The starting design was a 92-residue, three-helix minibinder that lay with its second and third helices against the target, a replication-associated protein with an ORF2/G2P domain. All structures and binding changes here were computed from modelled interfaces, and none was measured.

Target: MYKRDIWTFKDSLEVEEKHTGRYGAPGQRREKKKKATPEQIKKQNQWMKVRKVRRLIKWNFTEGDYWLTFTYRASDRPKDMEAAKKDMSNLLNRLKYHYKKQDKQLKWILKMEQGARGAIHAHAIINRIDGGDLLLARQWKKGRVHMQLLYEEGGFQDLAEYIAKVSDLSQGEPYSRSRNMIEHDPETKILKRRTWKKEIKPPKGYYVDKTSVVEGINPVTGYPYRYYTLIKIGGDTSVQGKHIHRGG

Starting design: NEEAVEILEEFLDIQYKELEKFLKKVRKEMKKRGPNTFMYFYLNSLKKQFIYEARKLIFRVENGEDLEEIMRKFLRSQAKTYKQTIQLMEEF

Predicted structure:
């Protein structure tokens, strides 16, 4: 028997199939073939963090939302990272007020960074608002706001990898987020087969993103798992672009 | 319509080559200033974003949107991207 978790999004499904102590395949649950190295454990944990961030982005943001970089002018450079975090907190509170005036809830993901030369800067994903380009430029008074629009290429895989990446310098928290983010529990099924089929058969109306398929052994539990993304055929891909990119 | 698409494809190929020349110059300058993880991510994303947007523009011209207006708006967008990239590099 194995466990299958399915997370549902507008134009995709993410699927995890795994064995556990209760649902492990006979004989496999008793064999720890090889002890995972510290590097394998770290890589597995990072990959799980990236999945979590990707799901968070997919539930809460769309193409056309803001992907922002806040830089400091030299005269306004903060003393340290704690001062910079306070600057961002104050900015986000001012933005929340202005969003509320338009009957919108501010949603944000924030990543603080410090470059090799010591320059502190911030990156943020923020949901779109009417007049937002002017609002953002006016509210960030300590430097420049660099604005990109969010686009969904590869289901936000590269963006999620960047956001989840721990700084080489600090080893600190990779990002923060607003508390109002939508998160959904997966739909869970216990399947009576010994293990999942090697070939992934997508449900009607979906195809497998073959680049998303990951198989391995969980280094903590010692049990096999498989993770993959299913993409909805004929979904609104002008924003997502996924199957056009792979159907070529 | 097919002629418009061919003109757009040639235009986009030229613009992609200009993007590659620009990115080469930026990467050369980044070597002088020191490595920056965000800038490497950002520069790689510009190429992917170009390909993504190019596909959308081709589809829109195939569906009868005005070729000259699409090309004009694209040039403005690219100029903003080049300016922003230089500003980011200088501020880091």
């Amino acid at each position: 028997m194995y466990k299958r978790d399915i997370w549902t999004f507008k134009d995709s499904l993410e699927v995890e199939e795994k064995h556990t102590g209760r649902y492990g395949a006979p004989g496999q649950r008793r064999e720890k073939k090889k002890k995972a190295t510290p590097e394998q454990i770290k890589k597995q944990n990072q990959w799980m963090k990236v999945r979590k961030v990707r799901r968070l982005i997919k539930w809460n943001f769309t193409e056309g939302d803001y992907w922002l970089t806040f830089t400091y002018r030299a005269s306004d450079r903060p003393k340290d990272m704690e001062a910079a975090k306070k600057d961002m907190s104050n900015l986000l509170n001012r933005l929340k007020y202005h969003y509320k005036k338009q009957d919108k809830q501010l949603k944000w993901i924030l990543k603080m960074e410090q470059g090799a030369r010591g320059a502190i800067h911030a990156h943020a994903i923020i949901n779109r608002i009417d007049g937002g380009d002017l609002l953002l430029a006016r509210q960030w008074k300590k430097g420049r706001v660099h604005m990109q629009l969010l686009y969904e290429e590869g289901g936000f895989q590269d963006l999620a990898e960047y956001i989840a990446k721990v700084s080489d310098l600090s080893q600190g928290e990779p990002y923060s987020r607003s508390r109002n983010m939508i998160e959904h529990d997966p739909e869970t099924k216990i399947l009576k087969r010994r293990t999942w089929k090697k070939e992934i058969k997508p449900p009607k109306g979906y195809y497998v993103d073959k680049t998303s398929v990951v198989e391995g052994i969980n280094p903590v539990t010692g049990y096999p798992y498989r993770y993959y993304t299913l993409i909805k055929i004929g979904g609104d891909t002008s924003v997502q672009g996924k199957h056009i990119h792979r159907g070529g | 319509n097919e002629e418009a698409v061919e003109i757009l494809e040639e235009f986009l190929d030229i613009q992609y080559k200009e993007l590659e020349k620009f990115l080469k110059k930026v990467r050369k300058e980044m070597k002088k200033r020191g490595p920056n993880t965000f800038m490497y991510f950002y520069l790689n994303s510009l190429k992917k974003q170009f390909i993504y947007e190019a596909r959308k523009l081709i589809f829109r011209v195939e569906n009868g949107e005005d070729l000259e207006e699409i090309m004009r708006k694209f040039l403005r967008s690219q100029a903003k991207t080049y300016k922003q990239t230089i500003q980011l590099m200088e501020e880091f």

On binder helix 2, Phe38 and Phe41 sat against a largely aromatic target surface around Trp67 and Tyr162, while Ser45, Gln49 and Tyr52 met the target's Tyr151. Helix 3 crossed the strands carrying the target's Thr69, Thr71, Arg144 and His146. Each step mutated the best design so far, the incumbent.

Tyr42Gln + Gln49Lys improved predicted binding. Where the binder's Tyr42 had only rested against the target's Gln148, the new glutamine hydrogen-bonded to it, and Lys49 lay along target Tyr151 as Gln49 had. The added hydrogen bond was a plausible cause, but neither mutation was tested alone. Both were carried forward.

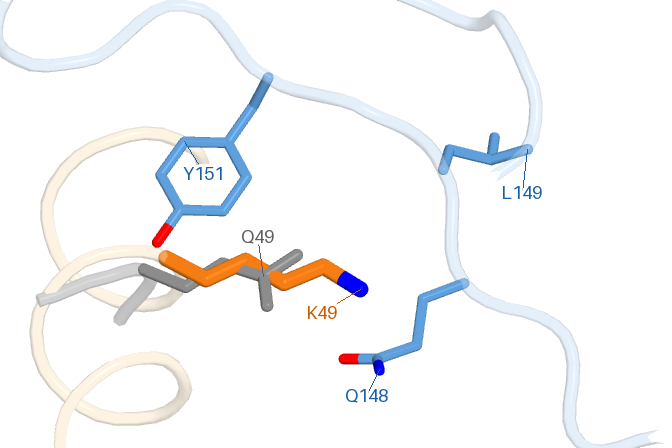
Gln49Lys near the target's Gln148, Leu149 and Tyr151, with the old side chain gray, the new one orange and target residues blue. Here and below, any dashes link polar atoms that lie close in one sampled model; the text counts only contacts that most of the models share.

Judged against the incumbent, the Leu12Glu + Asp13Leu + Ser45Ala variant's modelled hold was far looser, and it could not be placed reliably. Leu12 had made no steady contact and Asp13 had only grazed the target's Ile244 and His245, whereas Ser45 had hydrogen-bonded to target Tyr151. Losing that hydroxyl might have mattered, but so might disturbing helix 1.

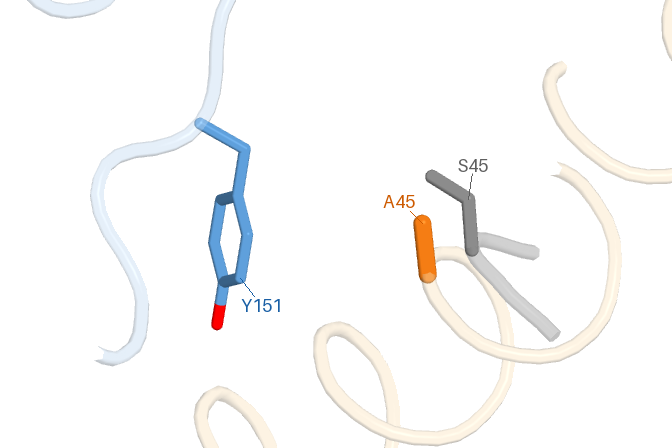
Ser45Ala beside the target's Tyr151.

Incorporating Gln42Thr + Leu88His sharply reduced predicted affinity and left the binding mode uncertain. Threonine might have been too short to reach the target's Gln148, and histidine put a polar ring where leucine had fitted against the target's Thr69 and His146. Either could have been responsible.

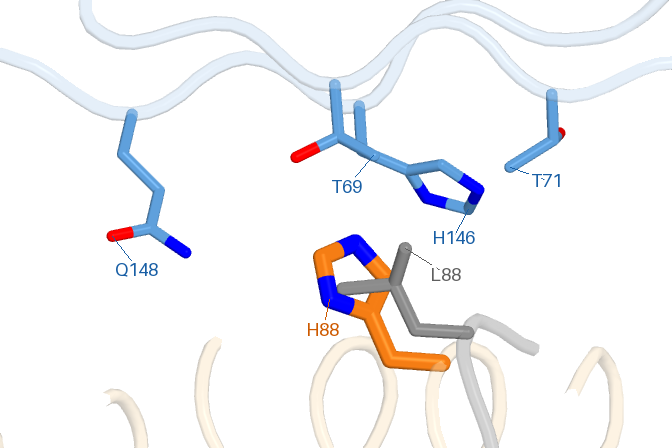
Leu88His among the target's Thr69, Thr71, His146 and Gln148.

The Phe38Leu variant looked like a far worse binder in the model, with no dependable placement. Phe38 had lain against the target's His123 and Tyr162. Since leucine is also hydrophobic, this lone mutation suggested that the site needed the size or flat face of the ring.

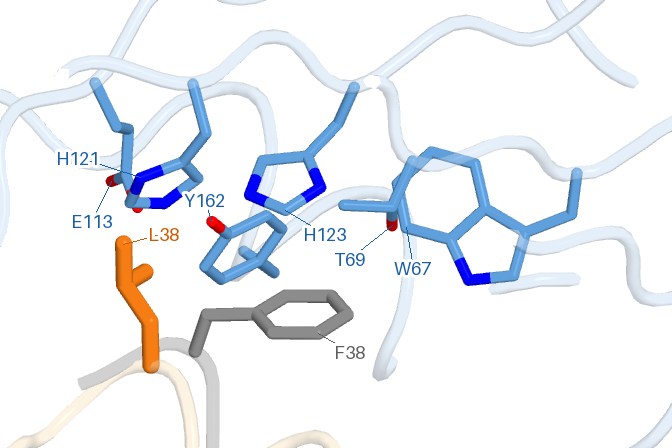
Phe38Leu, laid onto the earlier design's pose, with target residues including Trp67, His123 and Tyr162.

Ser45Leu impaired predicted binding. Leucine still touched the target's Tyr151, but both the side-chain and backbone hydrogen bonds disappeared and the binder shifted. Its Lys48 and Arg55 gained contact with the target's Asp158 and Ile244, while its Gln87 left target Arg144. The bulkier side chain probably kept helix 2 from seating as before.

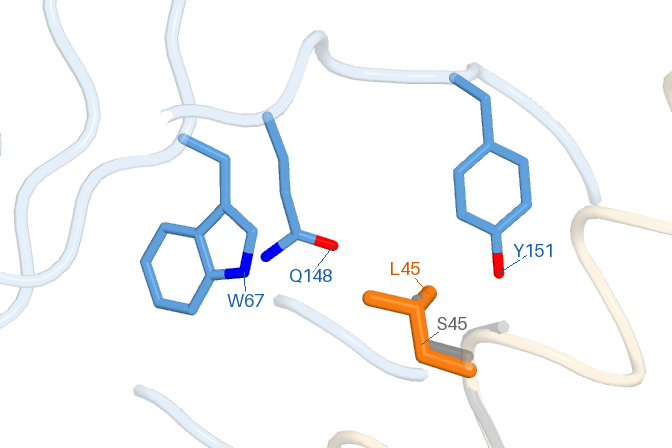
Ser45Leu with the target's Trp67, Gln148 and Tyr151.

With Phe92Val, the computed hold on the target was firmer, and this variant became the incumbent. The binder's last residue touched the target's His121 both before and after, so the contacts did not explain the gain. A compact side chain might simply have been easier to accommodate there.

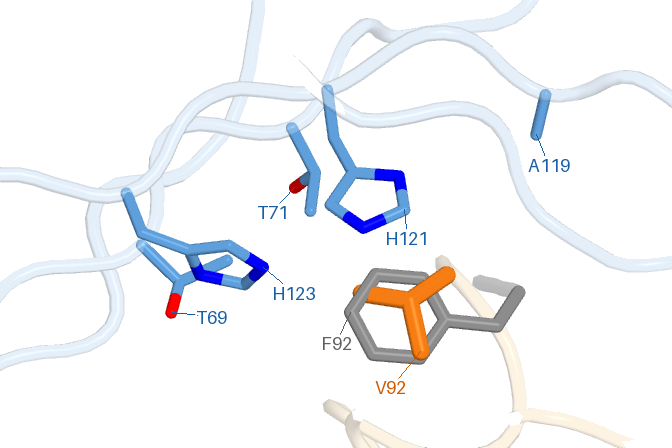
Phe92Val near the target's Thr69, Thr71, Ala119, His121 and His123.

Introducing Phe38His + Tyr52Phe + Glu91Tyr greatly reduced predicted affinity, and no convincing complex emerged. Position 38 became more polar, and position 52 lost the hydroxyl that had presumably made its hydrogen bond to the target's Glu63. Removing Glu91 also gave up hydrogen bonds to the target's Thr71 and His146 and a salt bridge to its Arg144. The damage could not be apportioned.

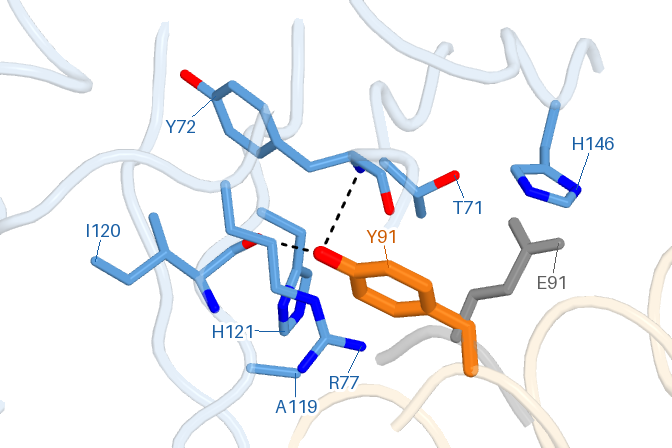
Glu91Tyr with target residues including Thr71, His121 and His146.

The Ile51Asn + Gln87Glu variant looked neither better nor worse in the model, and was set aside. Position 51 made no steady target contact in either form. Glu87 added a salt bridge to the target's Arg144, which glutamine had already touched. Exposed ion pairs often yield little, because both charges must give up some water.

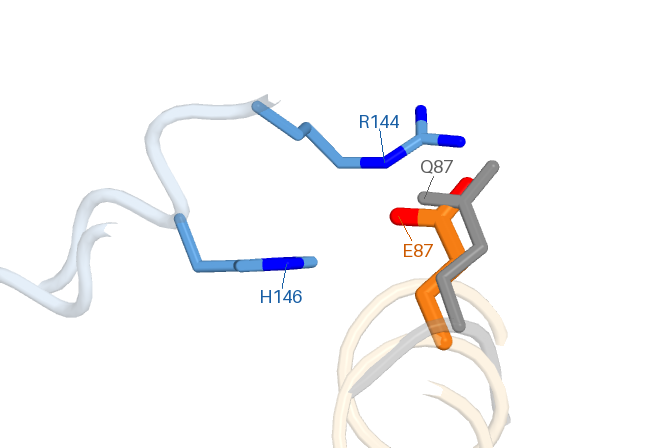
Gln87Glu beside the target's Arg144 and His146.

Glu20Lys + Thr37Asp did not appreciably move predicted binding, so the incumbent stayed. Position 20 had no steady contact before or after. Asp37 kept threonine's contact with the target's Lys165 and added a salt bridge, another charge pair without an evident return.

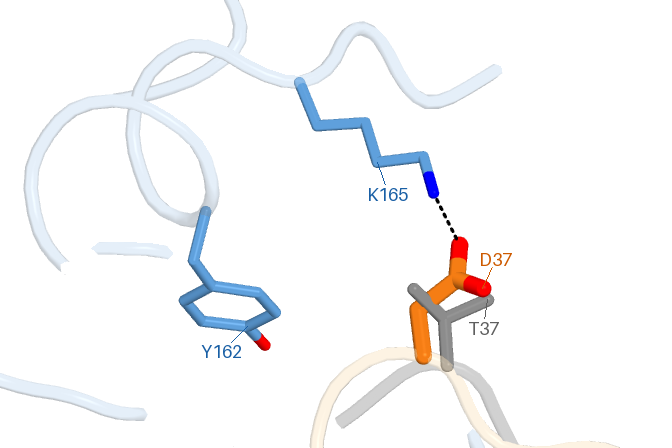
Thr37Asp near the target's Tyr162 and Lys165.

The Phe41Gln + Phe59Val + Leu88Val variant's modelled grip was far looser than the incumbent's. Phe41 had spanned the target's Trp67, Asp158, Leu159 and Tyr162, but glutamine reached only Tyr162. Val88 kept target His146 and lost Thr69, while position 59 stayed out of steady contact. Thinner hydrophobic packing was the likely problem, and a new contact between binder Ile51 and target Ile244 did not make up for it.

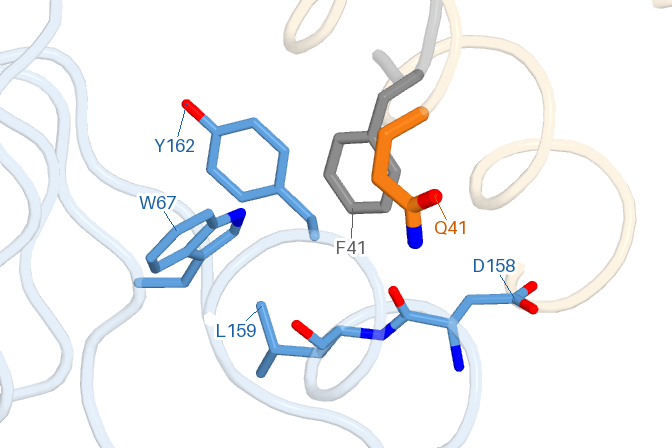
Phe41Gln against the target's Trp67, Asp158, Leu159 and Tyr162.

Incorporating Ile51Asn + Gln84Met + Gln87Glu boosted predicted affinity, and all three were carried forward. Gln84 had only brushed the target's His146 and Met147, whereas methionine settled against His146 and Gln148. Asn51 now touched target His245, and Glu87 met target His146 while pairing with Arg144. Because the other two mutations had been neutral together on the same incumbent, Met84 made the difference in this background, probably by covering the strand surface with its flexible, nonpolar chain. The gain came despite the binder's Ser45 losing its side-chain hydrogen bond to target Tyr151.

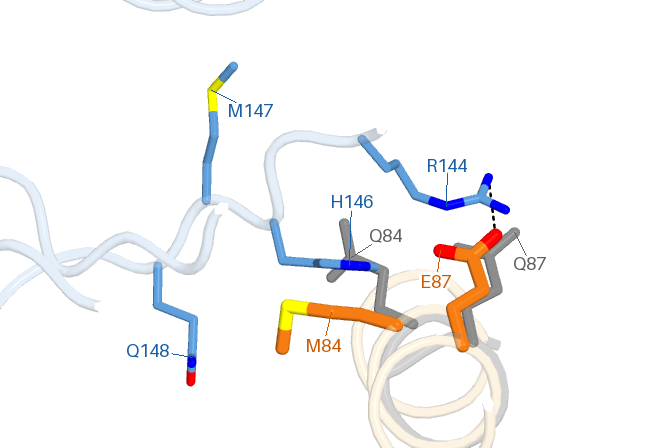
Gln84Met and Gln87Glu over the target's Arg144, His146, Met147 and Gln148.

The Glu87Lys variant looked about as good a predicted binder as the incumbent, and was not kept. Lysine lost the salt bridge and the contact with target His146, yet still lay against target Arg144 despite their like charges. That tolerance suggested the ion pair had contributed little.

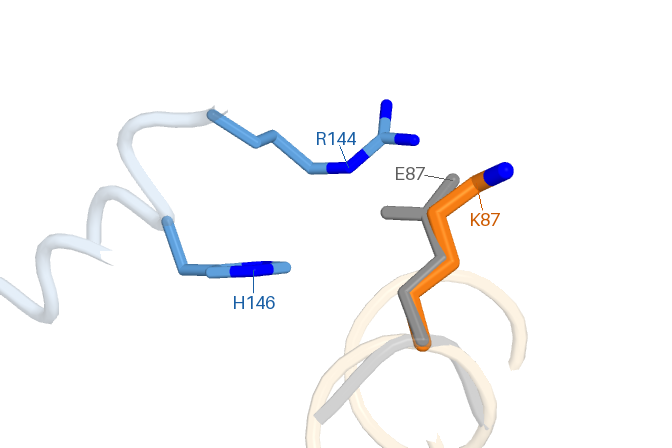
Glu87Lys beside the target's Arg144 and His146.

Phe41Leu weakened predicted binding. Leucine retained the target's Asp158, Leu159 and Tyr162 but no longer reached Trp67. The binder's Phe38 picked up Trp67 and its Lys48 met target Glu153, while its Thr37 left target Lys165. A smaller hydrophobe apparently filled this site only partly.

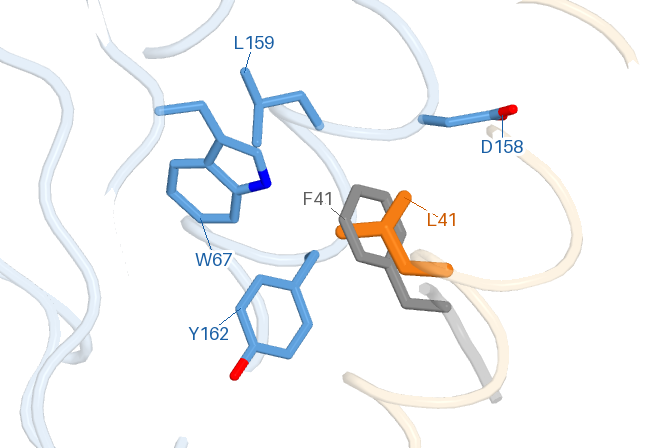
Phe41Leu against the target's Trp67, Asp158, Leu159 and Tyr162.

With Phe38Val, the computed hold was far looser. Valine touched the target's His123 but not Tyr162, and the losses spread. Binder Thr37 left target Lys165, Ser45 lost its backbone hydrogen bond to target Tyr151, and Glu87 left target His146. Together with the leucine result, this implied that the ring helped seat the whole binder.

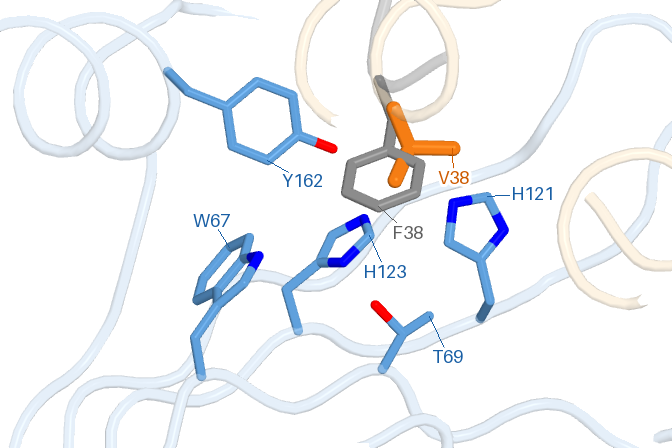
Phe38Val among the target's Trp67, Thr69, His121, His123 and Tyr162.

Introducing Thr37Asn + Glu87Arg left predicted affinity about the same, and the incumbent stood. Asn37 kept the target's Lys165 but lost Tyr162, and binder Ala54 slipped off target Ile244. Arg87, like lysine, gave up the salt bridge and His146 but stayed against the target's Arg144, again suggesting that charge mattered little there.

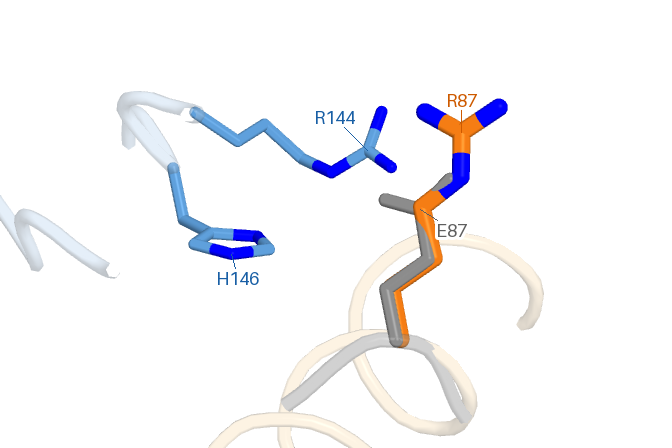
Glu87Arg beside the target's Arg144 and His146.

The best design overall carried Tyr42Gln + Gln49Lys + Ile51Asn + Gln84Met + Gln87Glu + Phe92Val. It was predicted to bind far better than the start, with a confidently modelled interface.

Final design: NEEAVEILEEFLDIQYKELEKFLKKVRKEMKKRGPNTFMYFQLNSLKKKFNYEARKLIFRVENGEDLEEIMRKFLRSQAKTYKMTIELMEEV

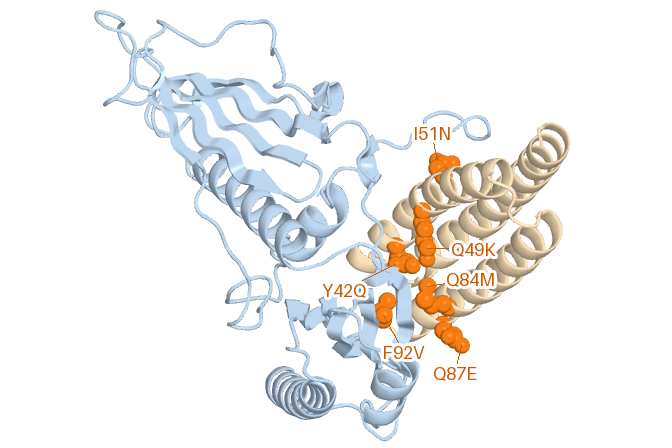
The final complex, with the target pale blue, the binder pale orange and side chains that differ from the start as orange spheres.

For this target, the predictions favored phenylalanine at binder positions 38 and 41, covering the target's His123, Tyr162, Trp67 and Leu159, and penalized smaller aliphatic replacements. They preferred serine to bulky leucine at 45 beside target Tyr151, methionine at 84 over target His146 and Gln148, and valine to phenylalanine at 92. Gln42 with Lys49 was favored as a pair. Leu88, Tyr52 and Glu91 seemed worth keeping for their packing and hydrogen bonds, though they were only changed alongside other residues. Positions 37 and 87 tolerated several polar side chains, and adding salt bridges there brought no clear predicted gain. The main thing to avoid was giving up aromatic packing or crowding helix 2 against the target.